# Fitting a minibinder to a DUF488 protein

An arginine sits among glutamates on a helix of our target, a DUF488 family protein from Actinomycetes. Its charged tip can pair with acids, while its long stem offers a surface to pack against. Nearby runs a loop rich in hydrophobic residues.

Target sequence: MASREGGGPRPDVRVRRVHDPPEDGGGARVLVDRLWPRGMAKDRARLDAWLREVAPSPELRRWYGHDPARFEEFSARYRAELDGRDGAPPEAAEALERLRACAAEGPLTLLTATRDTDRGHVAVLADLLTRRP

Starting minibinder, 91 residues: NELEEEMRAFARRMYRILRRIRKRLLRILRRLRNNDSPRARRIKRILRRIIRILFNLEIIFFLYLIKHPDEGETIDDDDDDDDDEDDALLQ

Co-folded model of the target and the binder:
Amino acid sequence: MASREGGGPRPDVRVRRVHDPPEDGGGARVLVDRLWPRGMAKDRARLDAWLREVAPSPELRRWYGHDPARFEEFSARYRAELDGRDGAPPEAAEALERLRACAAEGPLTLLTATRDTDRGHVAVLADLLTRRP
Amino acid sequence: NELEEEMRAFARRMYRILRRIRKRLLRILRRLRNNDSPRARRIKRILRRIIRILFNLEIIFFLYLIKHPDEGETIDDDDDDDDDEDDALLQ
């Protein structure tokens, strides 16, 4: 409630680790990793959807290797995949459209097993989903 | 309640069917990607429009499933792609 003054009706998009407890008001809970989190039971994850096709391509993920020095180039290449450019298969762009539809209908929580969410694909997704008109 | 469960099961079935049809049409479009004859261009235009309509319907059912969650049920975008139903028809 208190955050309305900052920019009008912006999408409420949150990033959480899949192991974090679910929170009230977080809306749709969507896992956006390509691989299922190790050691996580499906009934404990409380997922509404698992959209693995929105995750970076396996080639891009392997190239990135979570190297902070590569994050800017990773972000640019991942955005291109999500935009359907450079010969990217259409599935990532389609999955992004589903996330945009969720965010337009209410709060959206992006879930990931990635420990460094600030330099992960989920940061790129959150930025795209909350982009200014 | 029973009505909500029936509506969710229907929405899940529709989501999966629309997704399967749309992906099959995408494969046809891909086979035509290098064919630039006038007939092929017309077919590709029609396919792109149909694919877009199917995707928009798919989103409606996806949003319904998100807004009416059932504990233990997760929408999985890898589930049922080119799945047993198509293989059963080929048997």
């Amino acid at each position: 409630m208190a955050s309305r003054e900052g920019g009008g009706p912006r999408p409420d998009v949150r990033v959480r680790r899949v192991h974090d407890p679910p929170e009230d008001g977080g809306g749709a809970r969507v896992l956006v990793d390509r691989l299922w989190p190790r050691g996580m039971a499906k009934d404990r994850a409380r997922l509404d959807a698992w959209l693995r096709e929105v995750a970076p391509s396996p080639e891009l993920r392997r190239w990135y290797g979570h190297d902070p020095a590569r994050f800017e180039e990773f972000s640019a290449r991942y955005r291109a995949e999500l935009d359907g450019r450079d010969g990217a298969p259409p599935e990532a762009a389609e999955a992004l459209e589903r996330l945009r539809a969720c965010a337009a209908e209410g709060p959206l929580t992006l879930l990931t097993a990635t420990r460094d969410t600030d330099r992960g694909h989920v940061a790129v997704l959150a930025d795209l989903l909350t982009r200014r008109p | 309640n029973e009505l909500e469960e029936e509506m969710r099961a229907f929405a899940r079935r529709m989501y999966r069917i629309l997704r399967r049809i749309r992906k099959r049409l995408l494969r046809i479009l891909r086979r035509l990607r290098n064919n630039d004859s006038p007939r092929a261009r017309r077919i590709k235009r029609i396919l792109r429009r149909i694919i877009r309509i199917l995707f928009n319907l798919e989103i409606i059912f996806f949003l319904y499933l998100i807004k009416h969650p059932d504990e233990g049920e997760t929408i999985d975008d890898d589930d049922d792609d080119d799945d047993d139903e198509d293989d059963a028809l080929l048997q």

The binder meets this site with two helices and a loop. Each design alters the reference, meaning the best binder so far. All structures and binding effects here are computed, not measured.

## Design 1

Q: What do p.Arg22Thr and p.Pro69His do? Binder Arg22, in helix 1, forms a salt bridge with target Glu94, while the binder's loop residue Pro69 grazes target Asp48.

A: Predicted binding is weaker. His69 hydrogen-bonds to Asp48, but Thr22 hardly reaches Glu94. The lost bridge may outweigh the new bond.

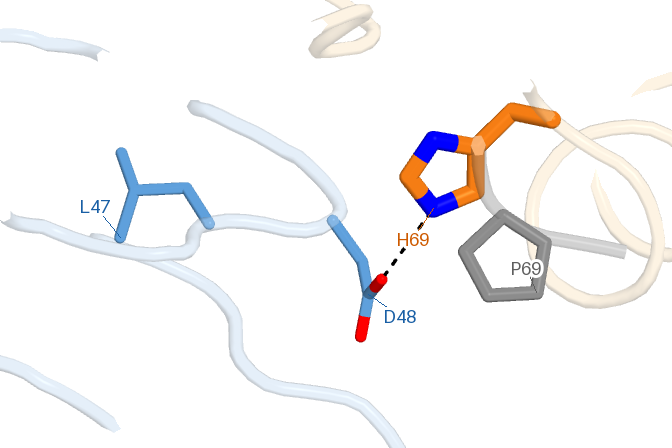
The p.Pro69His change, old side chain gray and new one orange, with target Leu47 and Asp48 in blue. The close-ups each come from a single predicted structure, whose polar contacts are dashed; the discussion ignores those that don't recur across predictions.

## Design 2

Q: Binder Arg22 and Lys23 pair with target Glu94 and Glu53, respectively. What happens with p.Arg22Gln and p.Lys23His?

A: The design comes out about level in the prediction. Both new residues only brush the target, suggesting that these bridges are dispensable and that lost charge alone does not explain Design 1.

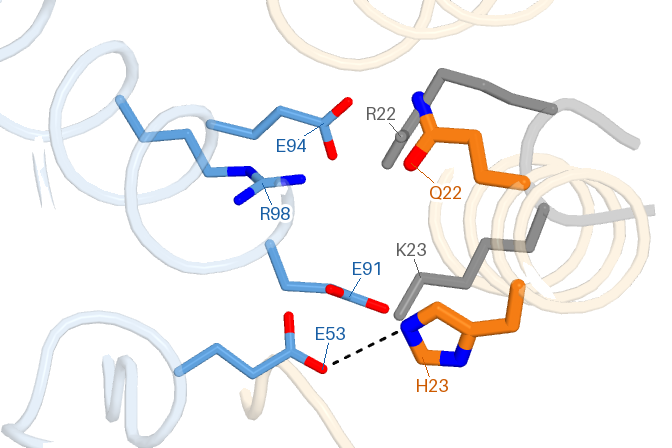
Changes p.Arg22Gln and p.Lys23His with target Glu53, Glu94 and Arg98.

## Design 3

Q: In binder helix 2, Ile59 rests on target Arg98, and Phe62 nestles among target Ala49, Leu51, Arg98 and Cys102. How do p.Ile59Thr and p.Phe62Ser fare?

A: The design is far less likely to bind, by the model, and finds no reliable placement. Small polar side chains probably leave this hydrophobic patch unfilled, though neither change is tested alone.

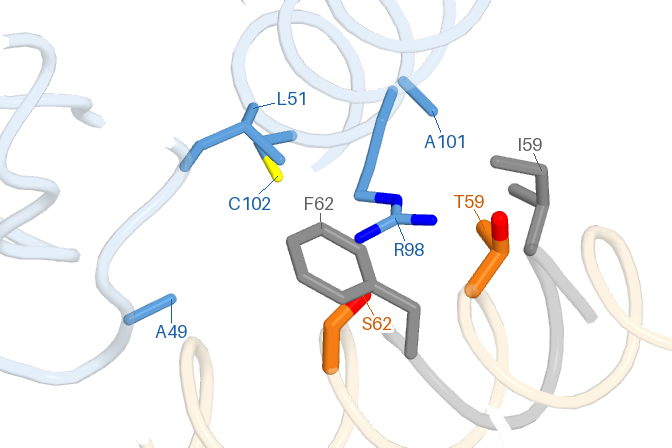
Changes p.Ile59Thr and p.Phe62Ser with target Ala49, Leu51, Arg98 and Cys102.

## Design 4

Q: What about p.Phe62Trp in that same patch, with p.Asp76Gly in the loop? Binder Asp76 touches target Trp50 and pairs with target Arg52.

A: Predicted binding is about the same. Trp62 still covers target Leu51, Arg98 and Cys102, so a larger aromatic ring seems acceptable. Gly76 gives up the salt bridge.

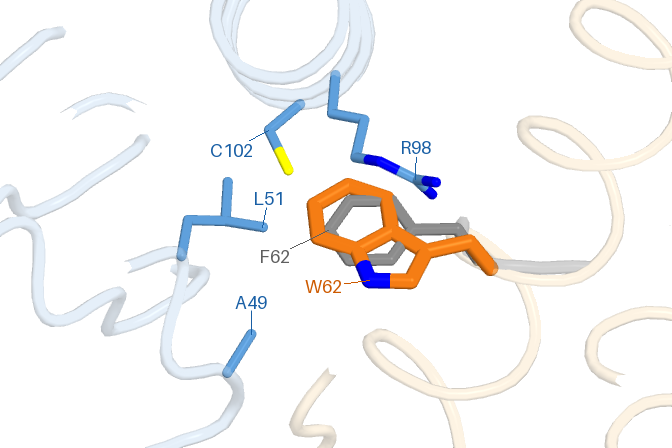
The p.Phe62Trp change with target Ala49, Leu51, Arg98 and Cys102.

## Design 5

Q: Binder Lys23 pairs with target Glu53, and binder Arg52, in helix 2, with target Glu97. What follows from p.Lys23Arg and p.Arg52Lys?

A: The prediction hardly moves. Arg23 bridges target Glu53 and Glu94, while Lys52 makes no lasting contact. The gain and loss may cancel, or both may be minor.

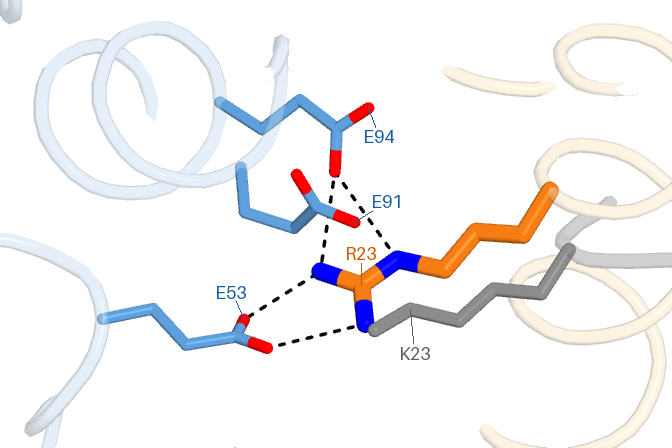
The p.Lys23Arg change with target Glu53, Glu91 and Glu94.

## Design 6

Q: Binder Asn1 has no stable target contact, and Leu26, in binder helix 1, skims target Glu94. What do p.Asn1Ser and p.Leu26His bring?

A: The design comes out ahead in the prediction and becomes the reference. His26 lies against target Pro90 and Glu94 and hydrogen-bonds to the glutamate, which binder Arg22 now also presses against. Ser1 stays free, so the likely source is histidine, whose polar ring suits an acidic neighbour.

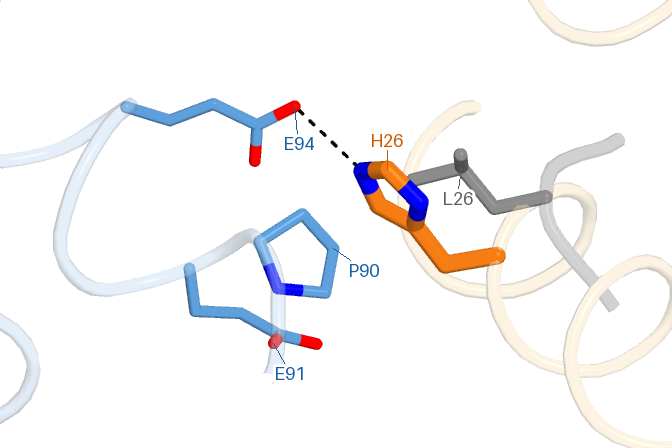
The p.Leu26His change with target Pro90, Glu91 and Glu94.

## Design 7

Q: Binder Glu58, in helix 2, pairs with target Arg98, and binder Asp76 with target Arg52. Where do p.Glu58Val and p.Asp76Pro lead?

A: Predicted binding is far weaker, with no dependable pose. Design 4 tolerates losing the Asp76 bridge, so suspicion falls on removing the acid beside Arg98, on proline constraining the loop, or on both.

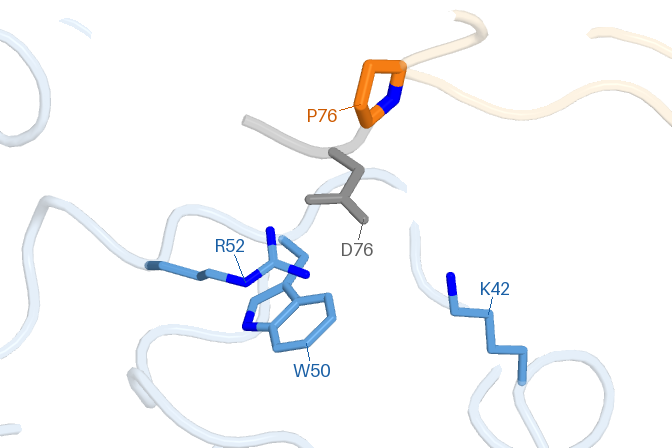
The p.Asp76Pro change, laid onto the earlier design's pose, with target Lys42, Trp50 and Arg52.

## Design 8

Q: How do p.Lys67Asp and p.Pro69His perform? Binder Lys67, in helix 2, bridges to target Glu105, and binder Pro69 lightly touches target Asp48.

A: This design falls far behind in the prediction. The pose shifts, Asp67 sits near Glu105, and His69 only grazes Asp48. Turning attraction into repulsion is the likeliest cause, although His69 may contribute.

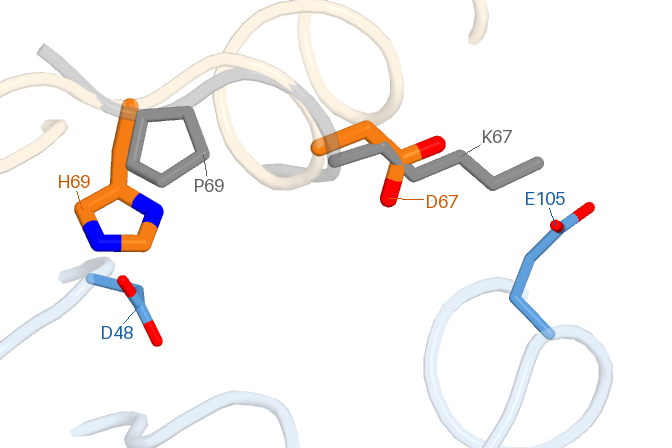
Changes p.Lys67Asp and p.Pro69His with target Asp48 and Glu105.

## Design 9

Q: Binder Asp76 and Asp77 both pair with target Arg52, and Asp77 also hydrogen-bonds to the target backbone at Trp50, Arg52 and Glu53. What of p.Asp76Glu and p.Asp77Thr?

A: The design is about as likely to bind, by the model. Glu76 pairs with target Lys42, while Thr77 touches target Leu51 and Arg98 and hydrogen-bonds to Glu53. These contacts apparently compensate for those lost.

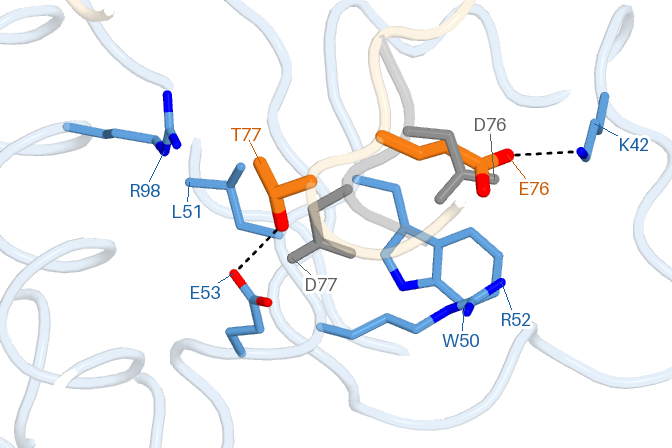
Changes p.Asp76Glu and p.Asp77Thr with target Lys42, Leu51, Arg52 and Glu53.

## Design 10

Q: Binder Phe55, in helix 2, lies on target Glu94 and Glu97. The binder's loop residue Thr74 touches target Leu47 and Ala49, hydrogen-bonding to the Leu47 backbone. What do p.Phe55Tyr and p.Thr74Trp do?

A: They come out behind in the prediction. Trp74 spreads to target Trp36, Lys42 and Asp48 but loses the hydrogen bond. Tyr55 keeps its neighbours, while binder Arg52 loses its bridge to Glu97. Added bulk at either position may be responsible.

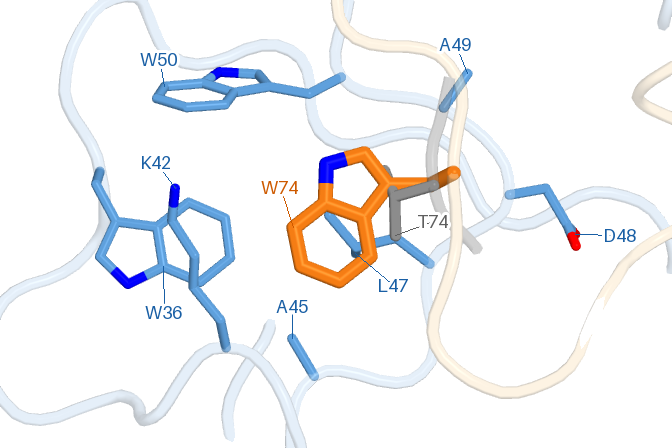
The p.Thr74Trp change with target Trp36, Lys42, Leu47 and Ala49.

## Design 11

Q: What if p.Phe55Tyr comes with p.Arg52Tyr instead? Both original binder residues contact target Glu97.

A: Predicted binding is much weaker. Tyr52 has no persistent contact, and Tyr55 packs as phenylalanine does. Design 5 tolerates losing the same salt bridge, so the contacts do not explain so large a drop.

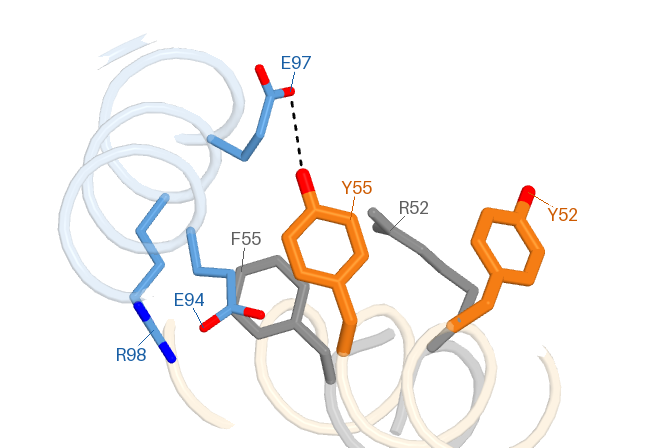
Changes p.Phe55Tyr and p.Arg52Tyr with target Glu94, Glu97 and Arg98.

## Design 12

Q: Binder Asn56, in helix 2, has no regular target partner, while binder Thr74 bonds to the backbone of target Leu47. How do p.Asn56Arg and p.Thr74Ile fare?

A: The design is more likely to bind, by the model, and both changes join the reference. Ile74 gives up the hydrogen bond and packs against target Lys42, Leu47 and Ala49, a surface that may suit a medium hydrophobic residue. Arg56 makes no lasting contact, but its charge could help near the target's acidic helix.

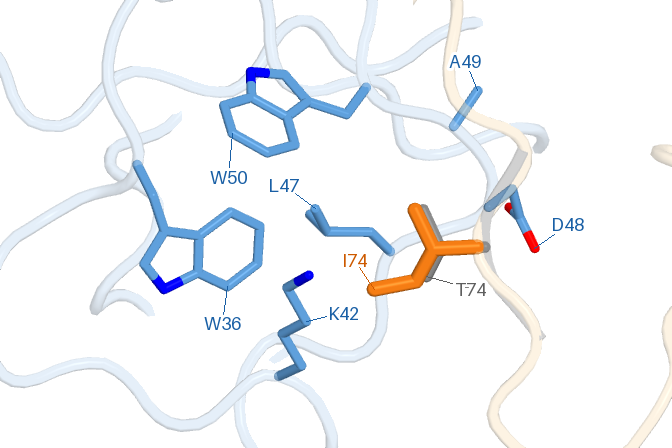
The p.Thr74Ile change with target Lys42, Leu47 and Ala49.

## Design 13

Q: Binder Arg22 leans on and pairs with target Glu94, and binder Asp76 pairs with target Arg52. What comes of p.Arg22Trp and p.Asp76Glu?

A: Predicted binding weakens. Trp22 covers target Pro90, Glu91 and Glu94, and Glu76 adds a bridge to target Lys42, but binder His26 loses its hold on Glu94. Since Design 9 tolerates Glu76, tryptophan crowding the histidine seems the likelier cause.

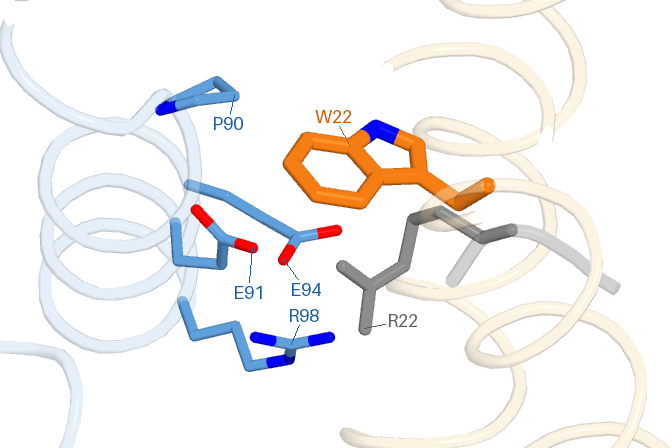
The p.Arg22Trp change with target Pro90, Glu91 and Glu94.

## Design 14

Q: Binder Tyr15, in helix 1, just reaches target Arg98, and binder Ile51, in helix 2, skims target Glu94. What about p.Tyr15Asp and p.Ile51Thr?

A: The prediction is roughly a tie. Asp15 forms a salt bridge with Arg98, and Thr51 remains marginal. The bridge may only repay the cost of stripping water from the charges.

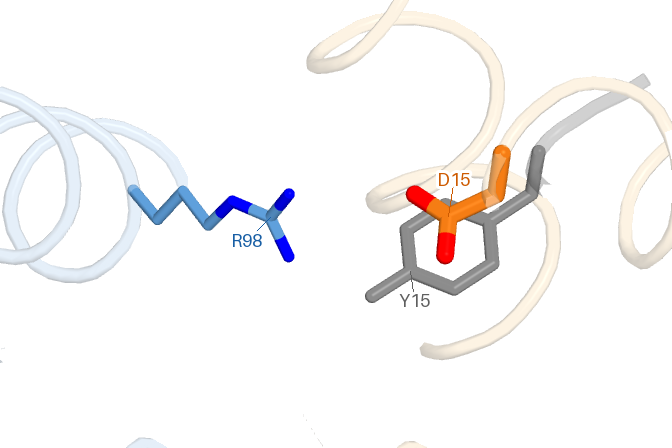
The p.Tyr15Asp change with target Arg98.

## Design 15

Q: Binder Phe55 now spans target Glu94, Glu97 and Arg98, and the binder's loop residue Asp78 rests on target Arg52. What happens with p.Phe55Val and p.Asp78Gly?

A: Predicted binding is stronger, making this the reference. Val55 packs only against Glu94, and Gly78 scarcely meets the target. However, binder Tyr15 now packs against and hydrogen-bonds to Arg98, and binder Arg19 regains a bridge to target Glu53. Either smaller residue might let helix 1 settle better.

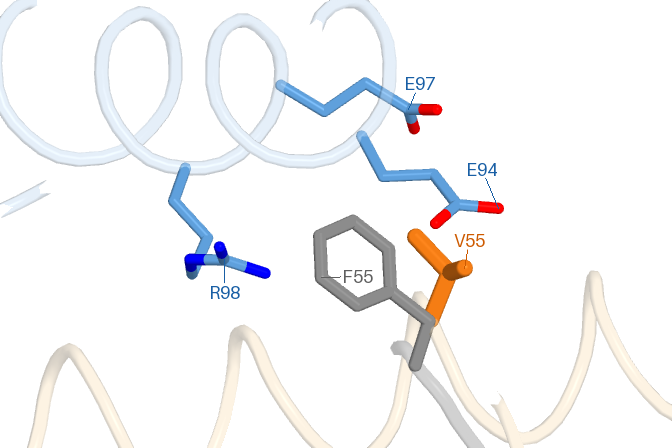
The p.Phe55Val change with target Glu94, Glu97 and Arg98.

## Design 16

Q: With binder Tyr15 bonded to target Arg98, and binder Ile59 against target Glu97 and Arg98, what do p.Tyr15Asp and p.Ile59Tyr do?

A: The design lands far behind in the prediction. Asp15 finds no stable partner, Tyr59 sits on target Ala101, and binder Asp77 loses a bridge to Arg98. Tyrosine may be too large here, though Tyr15 could also matter more than in Design 14.

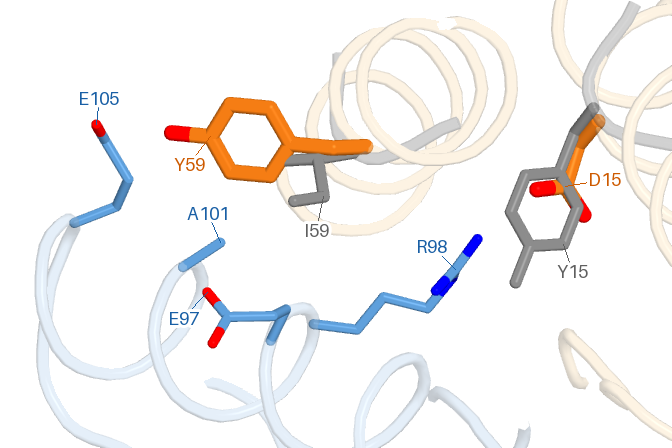
Changes p.Ile59Tyr and p.Tyr15Asp with target Glu97, Arg98 and Ala101.

## Design 17

Q: Binder Val55 touches target Glu94, while Ile60, also in binder helix 2, has no consistent target contact. How do p.Val55Lys and p.Ile60Arg perform?

A: The design is less likely to bind, by the model. Lys55 pairs with target Glu97 and Arg60 stays free, but binder Arg52 loses Glu97 and binder Ile59 leaves target Arg98. The new bridge may merely replace an old one while disturbing the packing.

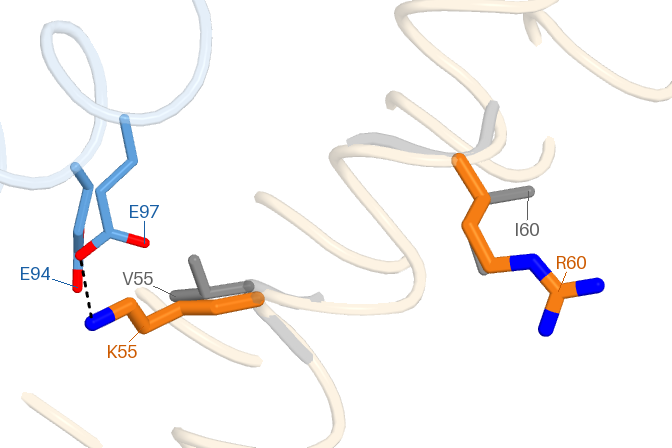
Changes p.Val55Lys and p.Ile60Arg with target Glu94 and Glu97.

## What this target wants

Design 15 is the best overall, with far stronger predicted binding than the start. It carries p.Asn1Ser, p.Leu26His, p.Phe55Val, p.Asn56Arg, p.Thr74Ile and p.Asp78Gly.

Final sequence: SELEEEMRAFARRMYRILRRIRKRLHRILRRLRNNDSPRARRIKRILRRIIRILVRLEIIFFLYLIKHPDEGEIIDDGDDDDDDEDDALLQ

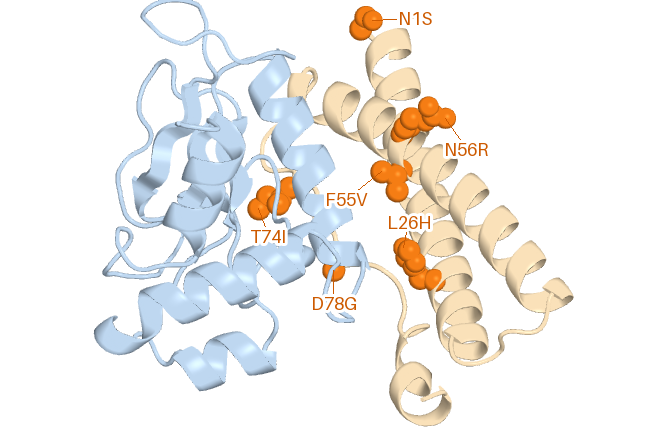
The final complex, target pale blue and binder pale orange, with side chains that differ from the start as orange spheres.

Because changes come in pairs, preferences at single positions are inferences. The predictions favor surrounding target Arg98 with an aromatic residue at binder position 62, isoleucine at 59, an acid at 58 and, in the final setting, tyrosine at 15. Along the target's acidic helix, they favor binder His26 and a compact Val55 by target Glu94, and a positive residue at binder position 67 facing target Glu105.

Against the target's loop, they favor a medium hydrophobic side chain at binder position 74, beside the backbone bonds of binder Ile75 and Asp77. The acids at binder positions 76 to 78 appear replaceable.

The predictions argue against giving the binder small polar residues at 59 and 62, an acid at 67, proline at 76, tryptophan at 22 or 74, or tyrosine at 55 or 59.